The site to be bound poses a mixed chemical problem. Its helices carry nonpolar side chains, its loops offer backbone groups for hydrogen bonding, and aspartates add negative charge. An antibody has to complement all of these without burying a polar group that has no partner.

The target is a DinB family protein from a Chloroflexota bacterium: MIADYPDAPPRLAPLLAQWDYMRDQVLERLDGLTDEELLWEPARTVLTVRRQPAGSSRPDTRGLPPTPDAVLPRTLAWSIGHLGAGSLVRADWLVGSHSLDDDDLDWPMTAAEAIPFLRDGLAAWRNGIGTMRDADLDTVGRSAYPHGLDPQLPLLDIVWWVNKELLEHATEIWYVRDLYAVAR

The starting binder is an antibody Fv with VH and VL chains: VH: QVHLVQSGAEVKEPGSSVTVSCKASGGTKGIIIMSWVRQAPGQGLEWMGGIKTKSGKATSAQRFQGRVTFTADESTTTVYMDLSSLRSDDTAVYYCARKAIQILTVSGFLTYPLPESWGQGTLVTVSS VL: EIVMTQSPATLSLSSGERATLSCRASRSVYKYFAWYQQKPGQAPRLLIYDASKRATGFSARFAGSGSGTEFTLTISSLQSEDSAIYYCQQYFDGSQVTFGQGTKVEIK

Structure prediction before any mutation:
């Protein structure tokens, strides 16, 4: 796996290999996804994606008053939207306009929209970091993601964090699909 | 092709407020950011801030915070710049400028910027 | 705030000469850097974006270069229609844009 990246900076190569493996796994495991499964609620109270009165499709938010620290299960729509939107916004801050945030995006509510949304978001990030040289990995200010904590982090740490997000939410997606399969 | 038309010139008293409008024709695709730049007579360009027209999220340059407000009416594709507590050094030509960020979904690419469009400018004169 | 400093303030050259305009940023802005051209009585026009990419409608005589903190605009063969004020701009953080003070280019 790492041997397939002879031209990548040595510090980046294992992170690219991990990303590419997990990307392929999560996309493969979405085969056969239906709209019913995408929006299936694994519990009475969930975080999902909802149509707003003005016509946009937006994720539920968590940990807000009056229910701080609430940890709720997510629908596949939420987890797919989170990964796709997050990856796209971070790619924009790496090589794009530096102007996007996830409030600018409609999160998909159909399988036909969700799968390309995820694939394209993951690809945007991958294509962006794939152009980075070793010296780029030590630069700061390559992210000002909405909560503002990233501006002092080296790019290498940001790539590590973005990999962690993919791993975390990919396993969430797999688990919810498994639950759906046995609950039906 | 996007065309921006601004409201007409204004003469104002010190201490008053002004509203300059900027109406876009065409182009509702992508994420639209409308920026405001002013230019005092014989001076350079000064960025004032901008607004994302769909969300209404606005940012102002620090020197104008507390005095400038940006709003957007998506139904008429018009944005407004309100500048209060006017003084003689606010005499300037005020420009709006439009940037659109288009998300390409065909090949997994993120975006590339659309060409920037500028309004014709609005002269605001603050009499002494 | 990122300060953009242009030099020279005025560049007076004969038609056909090479013009070189410089702009320095107070911190790295990577490639999030633009040049604008403004003629009297007109709105500014985007000339160069992403440090080196030429906007539609400008000839190959205009070239932008640089990255980080040092940027250059070159006009390879100055023509009368190039007489204008040129502004550099950083947009590293799209919510905190700044312009340089301008370089006036004039034909003798």
């Amino acid at each position: 796996m790492i041997a397939d990246y002879p031209d990548a900076p040595p510090r980046l190569a294992p992170l690219l290999a991990q990303w590419d493996y997990m990307r392929d796994q999560v996309l493969e495991r979405l085969d056969g996804l239906t709209d019913e499964e995408l929006l299936w609620e694994p519990a009475r109270t969930v975080l999902t994606v909802r149509r707003q009165p003005a016509g946009s499709s937006r994720p539920d938010t968590r940990g807000l008053p009056p229910t701080p620290d609430a940890v709720l299960p997510r629908t596949l729509a939420w987890s797919i939207g989170h990964l796709g939107a997050g990856s796209l916004v971070r790619a924009d801050w790496l090589v794009g306009s530096h102007s996007l945030d996830d409030d600018d995006l409609d999160w998909p509510m159909t399988a036909a929209e969700a799968i390309p949304f995820l694939r394209d978001g993951l690809a945007a990030w991958r294509n962006g970091i794939g152009t980075m040289r070793d010296a780029d990995l030590d630069t700061v200010g390559r992210s000002a993601y909405p909560h503002g904590l990233d501006p002092q982090l080296p790019l290498l740490d940001i790539v590590w964090w973005v990999n962690k997000e993919l791993l975390e939410h990919a396993t969430e997606i797999w688990y919810v699909r498994d639950l759906y399969a046995v609950a039906r | 092709q996007v065309h921006l038309v601004q409201s007409g010139a204004e003469v104002k008293e010190p201490g008053s407020s002004v509203t300059v409008s900027c109406k876009a024709s065409g182009g509702t695709k992508g994420i639209i950011i409308m920026s405001w730049v002013r230019q005092a007579p014989g001076q350079g360009l000064e960025w004032m801030g901008g607004i994302k027209t769909k969300s209404g999220k606005a940012t102002s340059a620090q020197r104008f915070q507390g005095r400038v407000t940006f709003t957007a009416d998506e139904s008429t594709t018009t944005v407004y710049m309100d500048l209060s507590s006017l003084r003689s050094d606010d005499t300037a030509v005020y420009y709006c400028a439009r940037k659109a960020i288009q998300i390409l979904t065909v090949s997994g690419f993120l975006t590339y910027p659309l060409p920037e469009s500028w309004g014709q400018g609005t002269l605001v004169t603050v009499s002494s | 705030e990122i300060v953009m400093t242009q030099s020279p303030a005025t560049l007076s050259l004969s038609s056909g000469e090479r013009a070189t305009l410089s702009c320095r940023a107070s911190r790295s802005v990577y490639k999030y850097f633009a040049w604008y051209q403004q003629k009297p009585g007109q709105a500014p026009r985007l000339l160069i974006y992403d440090a080196s990419k030429r906007a539609t409608g400008f000839s190959a005589r205009f070239a932008g270069s640089g990255s980080g903190t040092e940027f250059t605009l070159t006009i390879s063969s100055l023509q009368s229609e190039d007489s204008a004020i040129y502004y550099c701009q950083q947009y590293f953080d799209g919510s905190q844009v700044t312009f340089g003070q301008g370089t006036k280019v004039e034909i003798k």

All structures and binding effects described here are computed, not measured. Residues are numbered sequentially along each chain, not by an antibody scheme. Each candidate is made from the running best, initially the starting design, and its mutations carry forward only if it takes over that role.

## Candidate 1

What happens when VL phenylalanine 92, in CDR-L3, changes to tyrosine?

Prediction: Expected affinity is about the same, so the starting design stays. Phe92 packs against target His98 and Gly141, and its backbone hydrogen-bonds to His98. Tyrosine keeps that bond, which needs no particular side chain, but loses the packing. Gains elsewhere, including a salt bridge from VH Lys57 to target Asp104, may offset the losses.

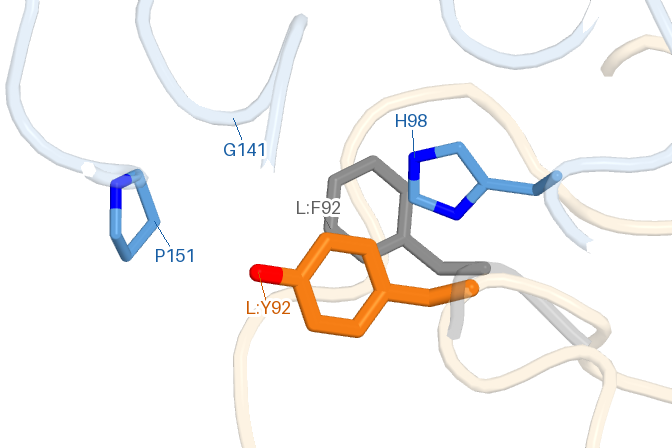
VL phenylalanine 92 to tyrosine beside target His98, Gly141 and Pro151, with the old side chain gray, the new one orange and target residues blue. In every panel, a dashed line is a polar contact in that particular model; a bond that most other predictions lack is treated as absent in the text.

## Candidate 2

How does VH proline 113 to asparagine, in CDR-H3, affect the design?

Prediction: The calculation disfavors it. Pro113 has no consistent contact with the target, yet the variant cannot be placed reliably. The contacts do not explain this, although proline restricts the backbone and may help shape the loop in this design.

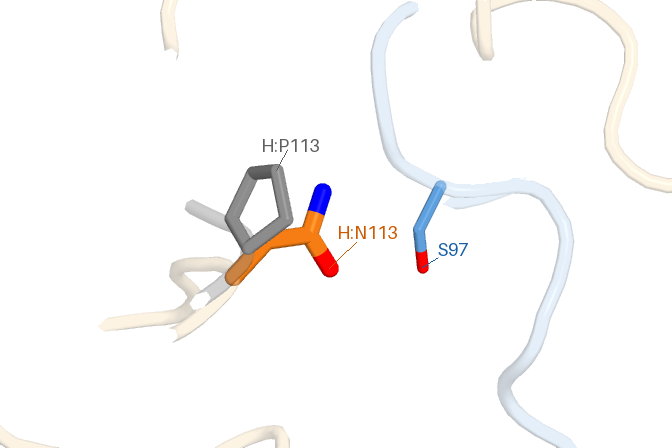
VH proline 113 to asparagine, with target Ser97.

## Candidate 3

What follows from VH glycine 108 to lysine, also in CDR-H3?

Prediction: Predicted affinity decreases. Gly108 makes a backbone-to-backbone hydrogen bond with Ala124 in a target helix, while the lysine variant has no dependable bound arrangement. Such a close approach may leave little room for a side chain.

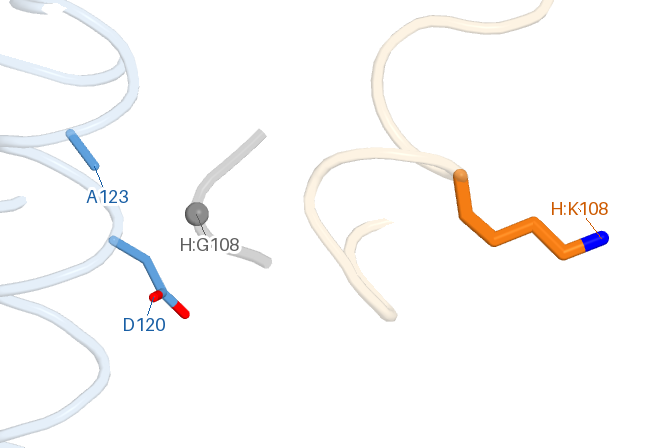
VH glycine 108 to lysine, superimposed near target Asp120 and Ala123.

## Candidate 4

What is the joint effect of VH glycine 108 to histidine, VH leucine 110 to valine and VL phenylalanine 92 to isoleucine?

Prediction: The modelled interface deteriorates. VH His108 only grazes target Asn127, and the bond to Ala124 is gone. VH Leu110 rests on target Leu88, Ala91 and Asp92, where the shorter valine makes no lasting contact. VL Ile92 keeps the backbone bond to target His98 but not the ring's packing. Any of these losses could contribute.

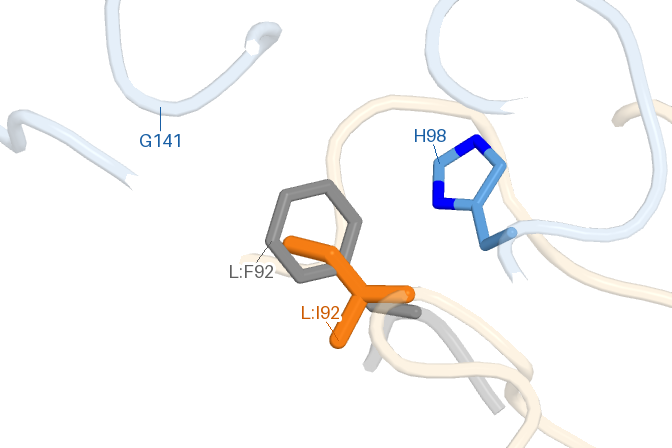
VL phenylalanine 92 to isoleucine, with target His98 and Gly141.

## Candidate 5

How do VH leucine 110 to tyrosine, VL tyrosine 30 to lysine and VL phenylalanine 92 to methionine fare together?

Prediction: They are expected to reduce affinity sharply, and no trustworthy complex emerges. Besides altering the contacts of VH Leu110 and VL Phe92, they remove VL Tyr30, which packs on target Thr139 and Arg142 and hydrogen-bonds to the Val140 backbone. A lysine there could be repelled by the arginine, but its role is not isolated.

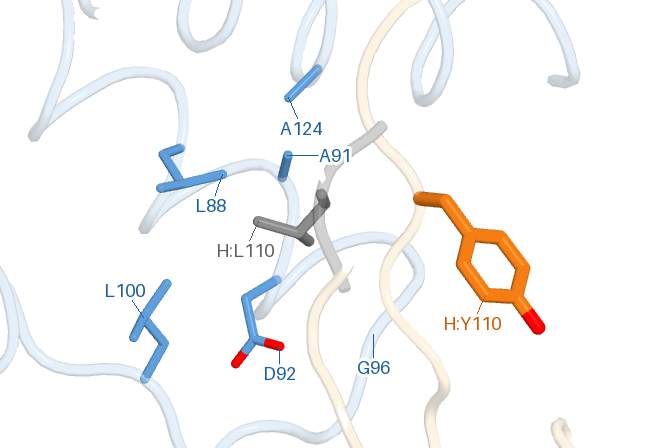
VH leucine 110 to tyrosine, with target Leu88, Ala91, Asp92, Gly96, Leu100 and Ala124.

## Candidate 6

What does VH lysine 54 to tyrosine do in CDR-H2?

Prediction: It is predicted to diminish binding, and the variant's placement is uncertain. Lys54 forms a salt bridge with target Asp106, at the end of an aspartate-rich stretch. Neutral tyrosine cannot supply that charge pairing, a likely reason for the decline.

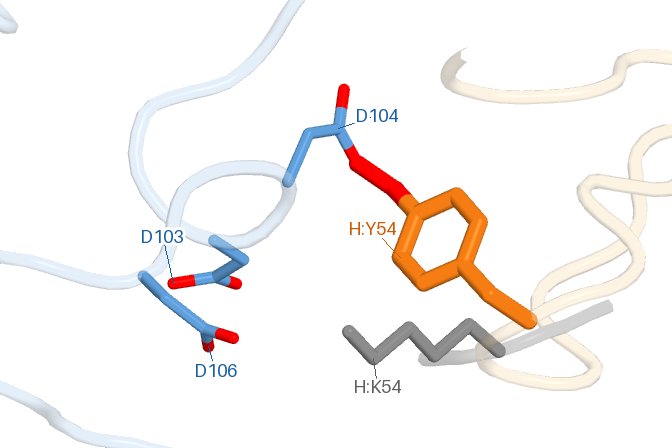
VH lysine 54 to tyrosine, with target Asp103, Asp104 and Asp106.

## Candidate 7

What comes of combining VH leucine 104 to asparagine, VH serine 107 to glycine and VL glycine 94 to proline?

Prediction: The modelled interface improves, making this the running best. Neither VH position held a regular contact before. Now Asn104 brushes target Asp120, and Gly107 lies lightly along the helix from target Asp120 to Asn127. In CDR-L3, VL Pro94 packs on target Trp93 and His98, whereas glycine only skimmed His98.

Nearby, the VH Val106 backbone gains a hydrogen bond to target Asn127, and VH Phe109 settles against target Leu88 and Ala91. Glycine may let CDR-H3 fit more closely while proline adds a nonpolar surface, but the credit belongs to the set.

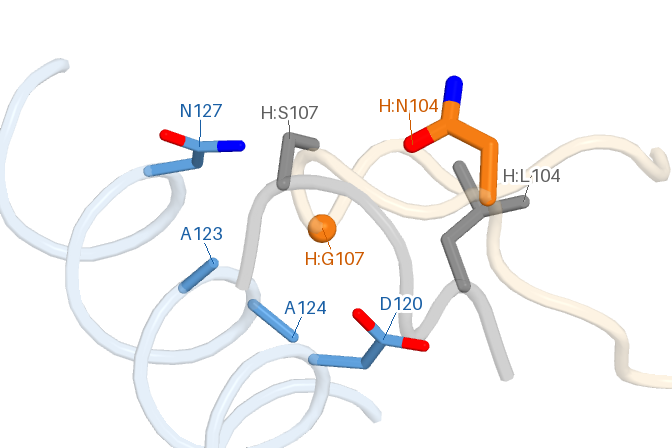
VH serine 107 to glycine and leucine 104 to asparagine, superimposed near target Asp120, Ala123, Ala124 and Asn127.

## Candidate 8

What results from VH isoleucine 31 to lysine, VL tyrosine 30 to histidine and VL tyrosine 32 to phenylalanine?

Prediction: Predicted affinity decreases steeply, with no reliable pose. In the running best, VH Ile31 packs on target Leu100, Asp104 and Leu105. VL Tyr32 packs on target Leu94 and His98 and hydrogen-bonds to Arg142 and the backbone of Trp93 and Leu94. Phenylalanine lacks the hydroxyl for such bonds, histidine may not reach the Val140 backbone as VL Tyr30 does, and lysine puts charge beside leucines. All may contribute.

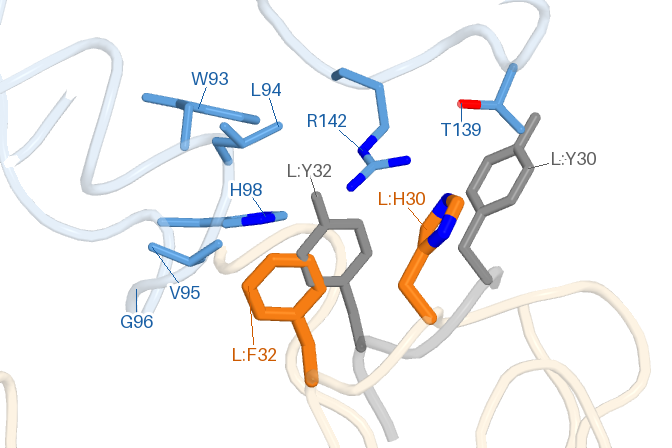
VL tyrosine 32 to phenylalanine and tyrosine 30 to histidine, with target Trp93, Leu94, His98, Thr139 and Arg142.

## Candidate 9

How does the design respond to VH isoleucine 101 to glutamine, VH valine 106 to serine and VL tyrosine 91 to methionine?

Prediction: The calculation strongly disfavors the combination and finds no convincing placement. VH Ile101 packs on target Ser97 and Leu100, VH Val106 bonds through its backbone to target Asn127, and VL Tyr91 skims target Gly96 to His98. A polar glutamine may suit Leu100 poorly, though the other mutations could matter as much.

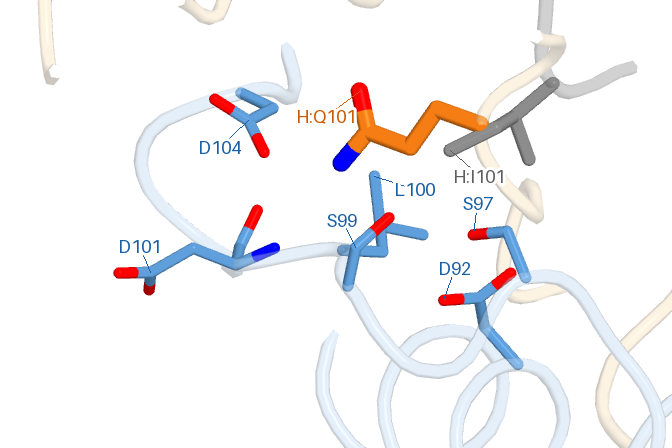
VH isoleucine 101 to glutamine, superimposed near target Asp92, Ser97, Ser99, Leu100, Asp101 and Asp104.

## Candidate 10

What happens with VL tyrosine 32 to leucine alone, in CDR-L1?

Prediction: The mutation is expected to reduce affinity. Leucine still packs on target His98 but loses tyrosine's hydrogen bonds and its packing on Leu94. VL Tyr30 also trades its bond to target Val140 for one to Asp136, and VH Lys99 gains bonds to target Ser97 and Ser99. These apparently cannot replace a large ring that also donates a hydrogen bond.

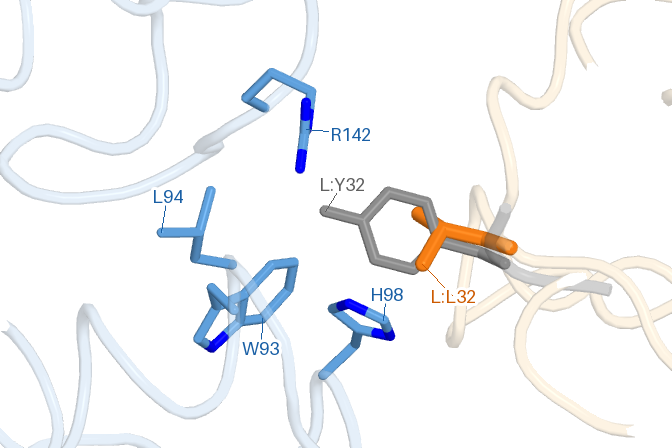
VL tyrosine 32 to leucine, with target Trp93, Leu94, His98 and Arg142.

## Candidate 11

What is the effect of VH lysine 52 to tyrosine, VH isoleucine 101 to valine and VL tyrosine 32 to alanine?

Prediction: The modelled interface deteriorates severely, leaving the binder's position unresolved. VH Lys52 forms a salt bridge with target Asp104 and hydrogen-bonds to the Ser99 backbone. The set removes that charge, shortens the side chain against target Leu100 and strips away the VL Tyr32 ring, so no single cause can be assigned.

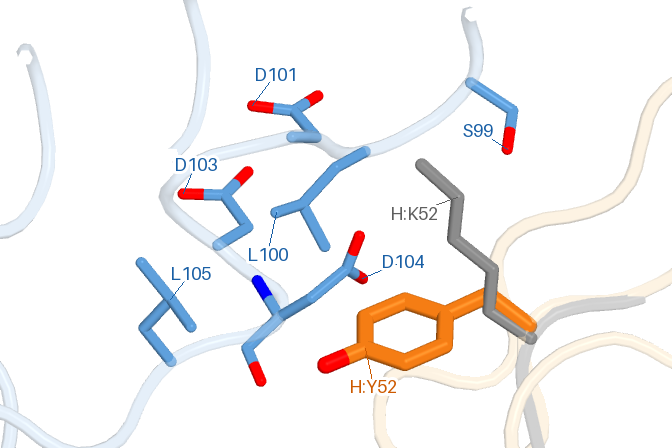
VH lysine 52 to tyrosine, superimposed near target Ser99, Leu100, Asp101, Asp103, Asp104 and Leu105.

## Candidate 12

How do VH isoleucine 33 to valine, isoleucine 103 to methionine and phenylalanine 109 to tyrosine perform together?

Prediction: They are predicted to diminish binding. Val33 loses a faint contact with target Ser99, and Met103 keeps target Leu88 but not Asp120. Tyr109 gains a hydrogen bond to target Asp92 but gives up phenylalanine's packing on Leu88, Ala91 and Val95. The new bond may not repay the lost nonpolar contact.

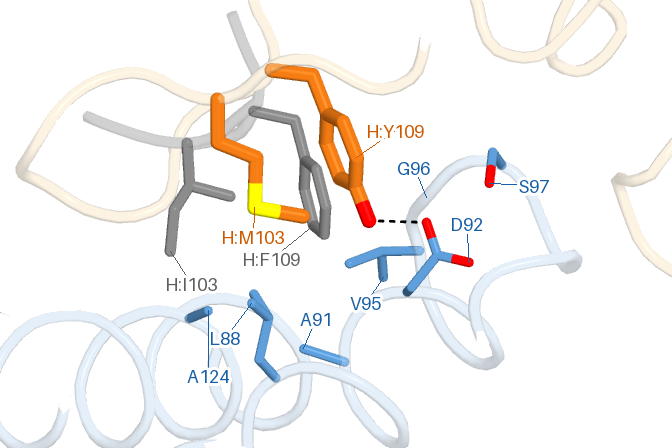
VH phenylalanine 109 to tyrosine and isoleucine 103 to methionine, with target Leu88, Ala91, Asp92, Val95 and Gly96.

## Candidate 13

What does VH proline 113 to asparagine do in the current running best?

Prediction: Here it is expected to enhance affinity, and it carries forward. Pro113 packed on target Gly96 and Ser97, while asparagine makes no consistent contact. The binder shifts, however: VH Ile103 reaches target Leu100, VH Leu110 packs on target Ala91, and the VH Gly108 backbone bonds to target Asn127. The salt bridge from VH Lys54 to target Asp106 is lost, as is VH Ile101's packing on target Ser97.

The benefit seems to come from repositioning. Since the same mutation was disfavored in candidate 2, its effect evidently depends on the mutations adopted in between.

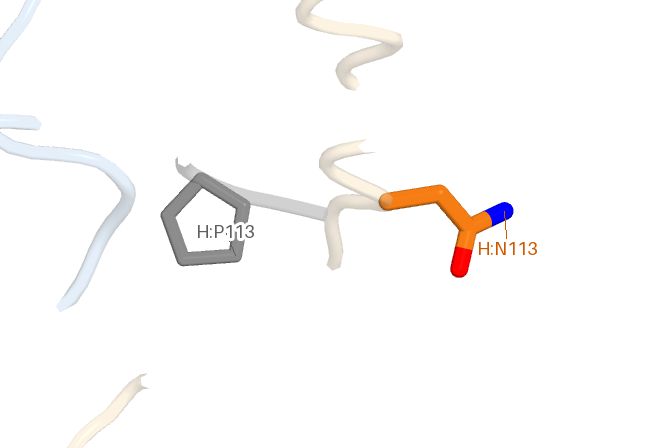
VH proline 113 to asparagine, superimposed, with no target residue near enough to draw.

## Candidate 14

What follows from VH valine 106 to glycine, VL tyrosine 32 to tryptophan and VL phenylalanine 92 to tyrosine?

Prediction: Predicted affinity increases, giving a new running best. VL Trp32 retains tyrosine's packing on target His98 and its bond to the Gly96 backbone, and extends over Trp93, Leu94 and Val95. Its broad indole ring offers both nonpolar surface and a donor. VL Tyr92 keeps its His98 contacts and replaces packing on target Gly141 with a hydrogen bond to that residue's backbone. VH position 106 has no regular contact either way. The VL contacts plausibly explain the gain, though Tyr92 alone made little difference earlier.

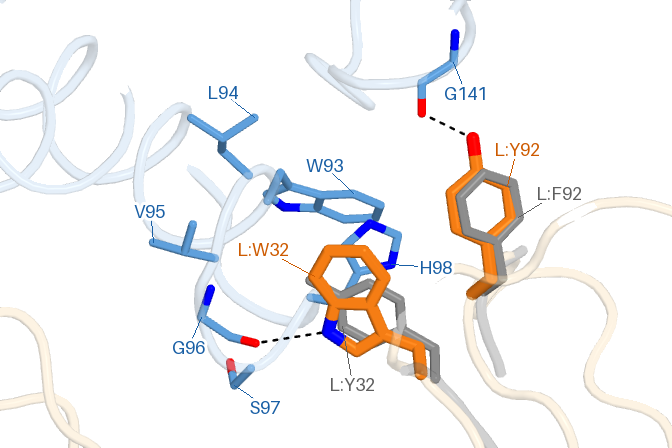
VL tyrosine 32 to tryptophan and phenylalanine 92 to tyrosine, with target Trp93 through His98 and Gly141.

## Candidate 15

How does VH lysine 29 to serine, in CDR-H1, affect the design?

Prediction: Expected affinity is essentially unchanged, and the running best stays. Neither side chain holds a contact with the target, so this charge appears to matter little.

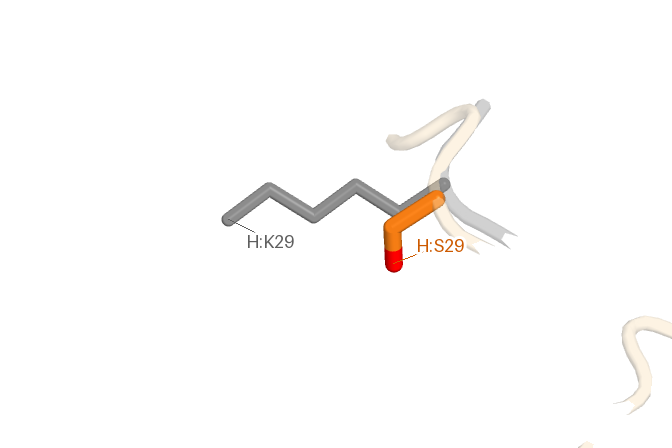
VH lysine 29 to serine, with no target residue near enough to draw.

## What the target asks of a binder

The overall best is candidate 14, which includes the mutations of candidates 7 and 13. The calculation favors it by a wide margin over the start and models its interface confidently.

Its sequence is: VH: QVHLVQSGAEVKEPGSSVTVSCKASGGTKGIIIMSWVRQAPGQGLEWMGGIKTKSGKATSAQRFQGRVTFTADESTTTVYMDLSSLRSDDTAVYYCARKAIQINTGGGFLTYNLPESWGQGTLVTVSS VL: EIVMTQSPATLSLSSGERATLSCRASRSVYKWFAWYQQKPGQAPRLLIYDASKRATGFSARFAGSGSGTEFTLTISSLQSEDSAIYYCQQYYDPSQVTFGQGTKVEIK

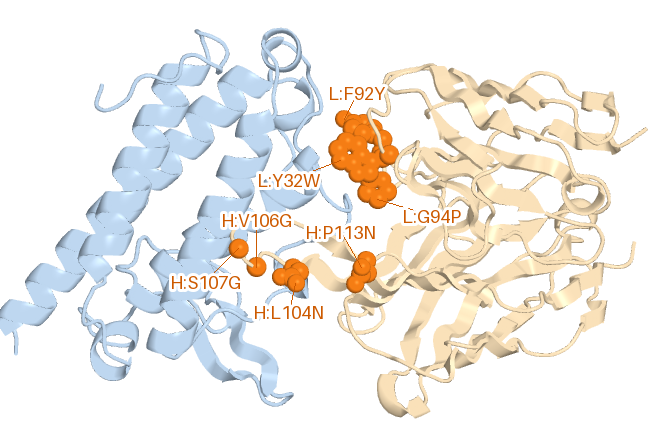
The final complex, with the target pale blue, the binder pale orange and side chains that differ from the start as orange spheres.

Around the target's Trp93 to His98 segment and Thr139 to Arg142 loop, the predictions favor aromatic side chains that can hydrogen-bond to backbone: VL Tyr30, Trp32 and Tyr92, with VL Pro94 packing alongside and VH Tyr112 at target Gly96. The aspartate-rich stretch suits positive charge, with VH Lys52 pairing with target Asp101 and Asp104, and VH Lys57 with Asp103.

In CDR-H3, the predictions favor nonpolar VH Ile103 against target Leu100, VH Leu110 against target Ala91 and Asp92, and VH Phe109 and a glycine-rich turn near target Asn127. They argue against bulk at VH 108, a nonaromatic residue at VL 32, and exchanging a paired lysine for tyrosine. Much of this rests on combined mutations, and VH 113 shows that a preference can reverse once the surrounding design changes.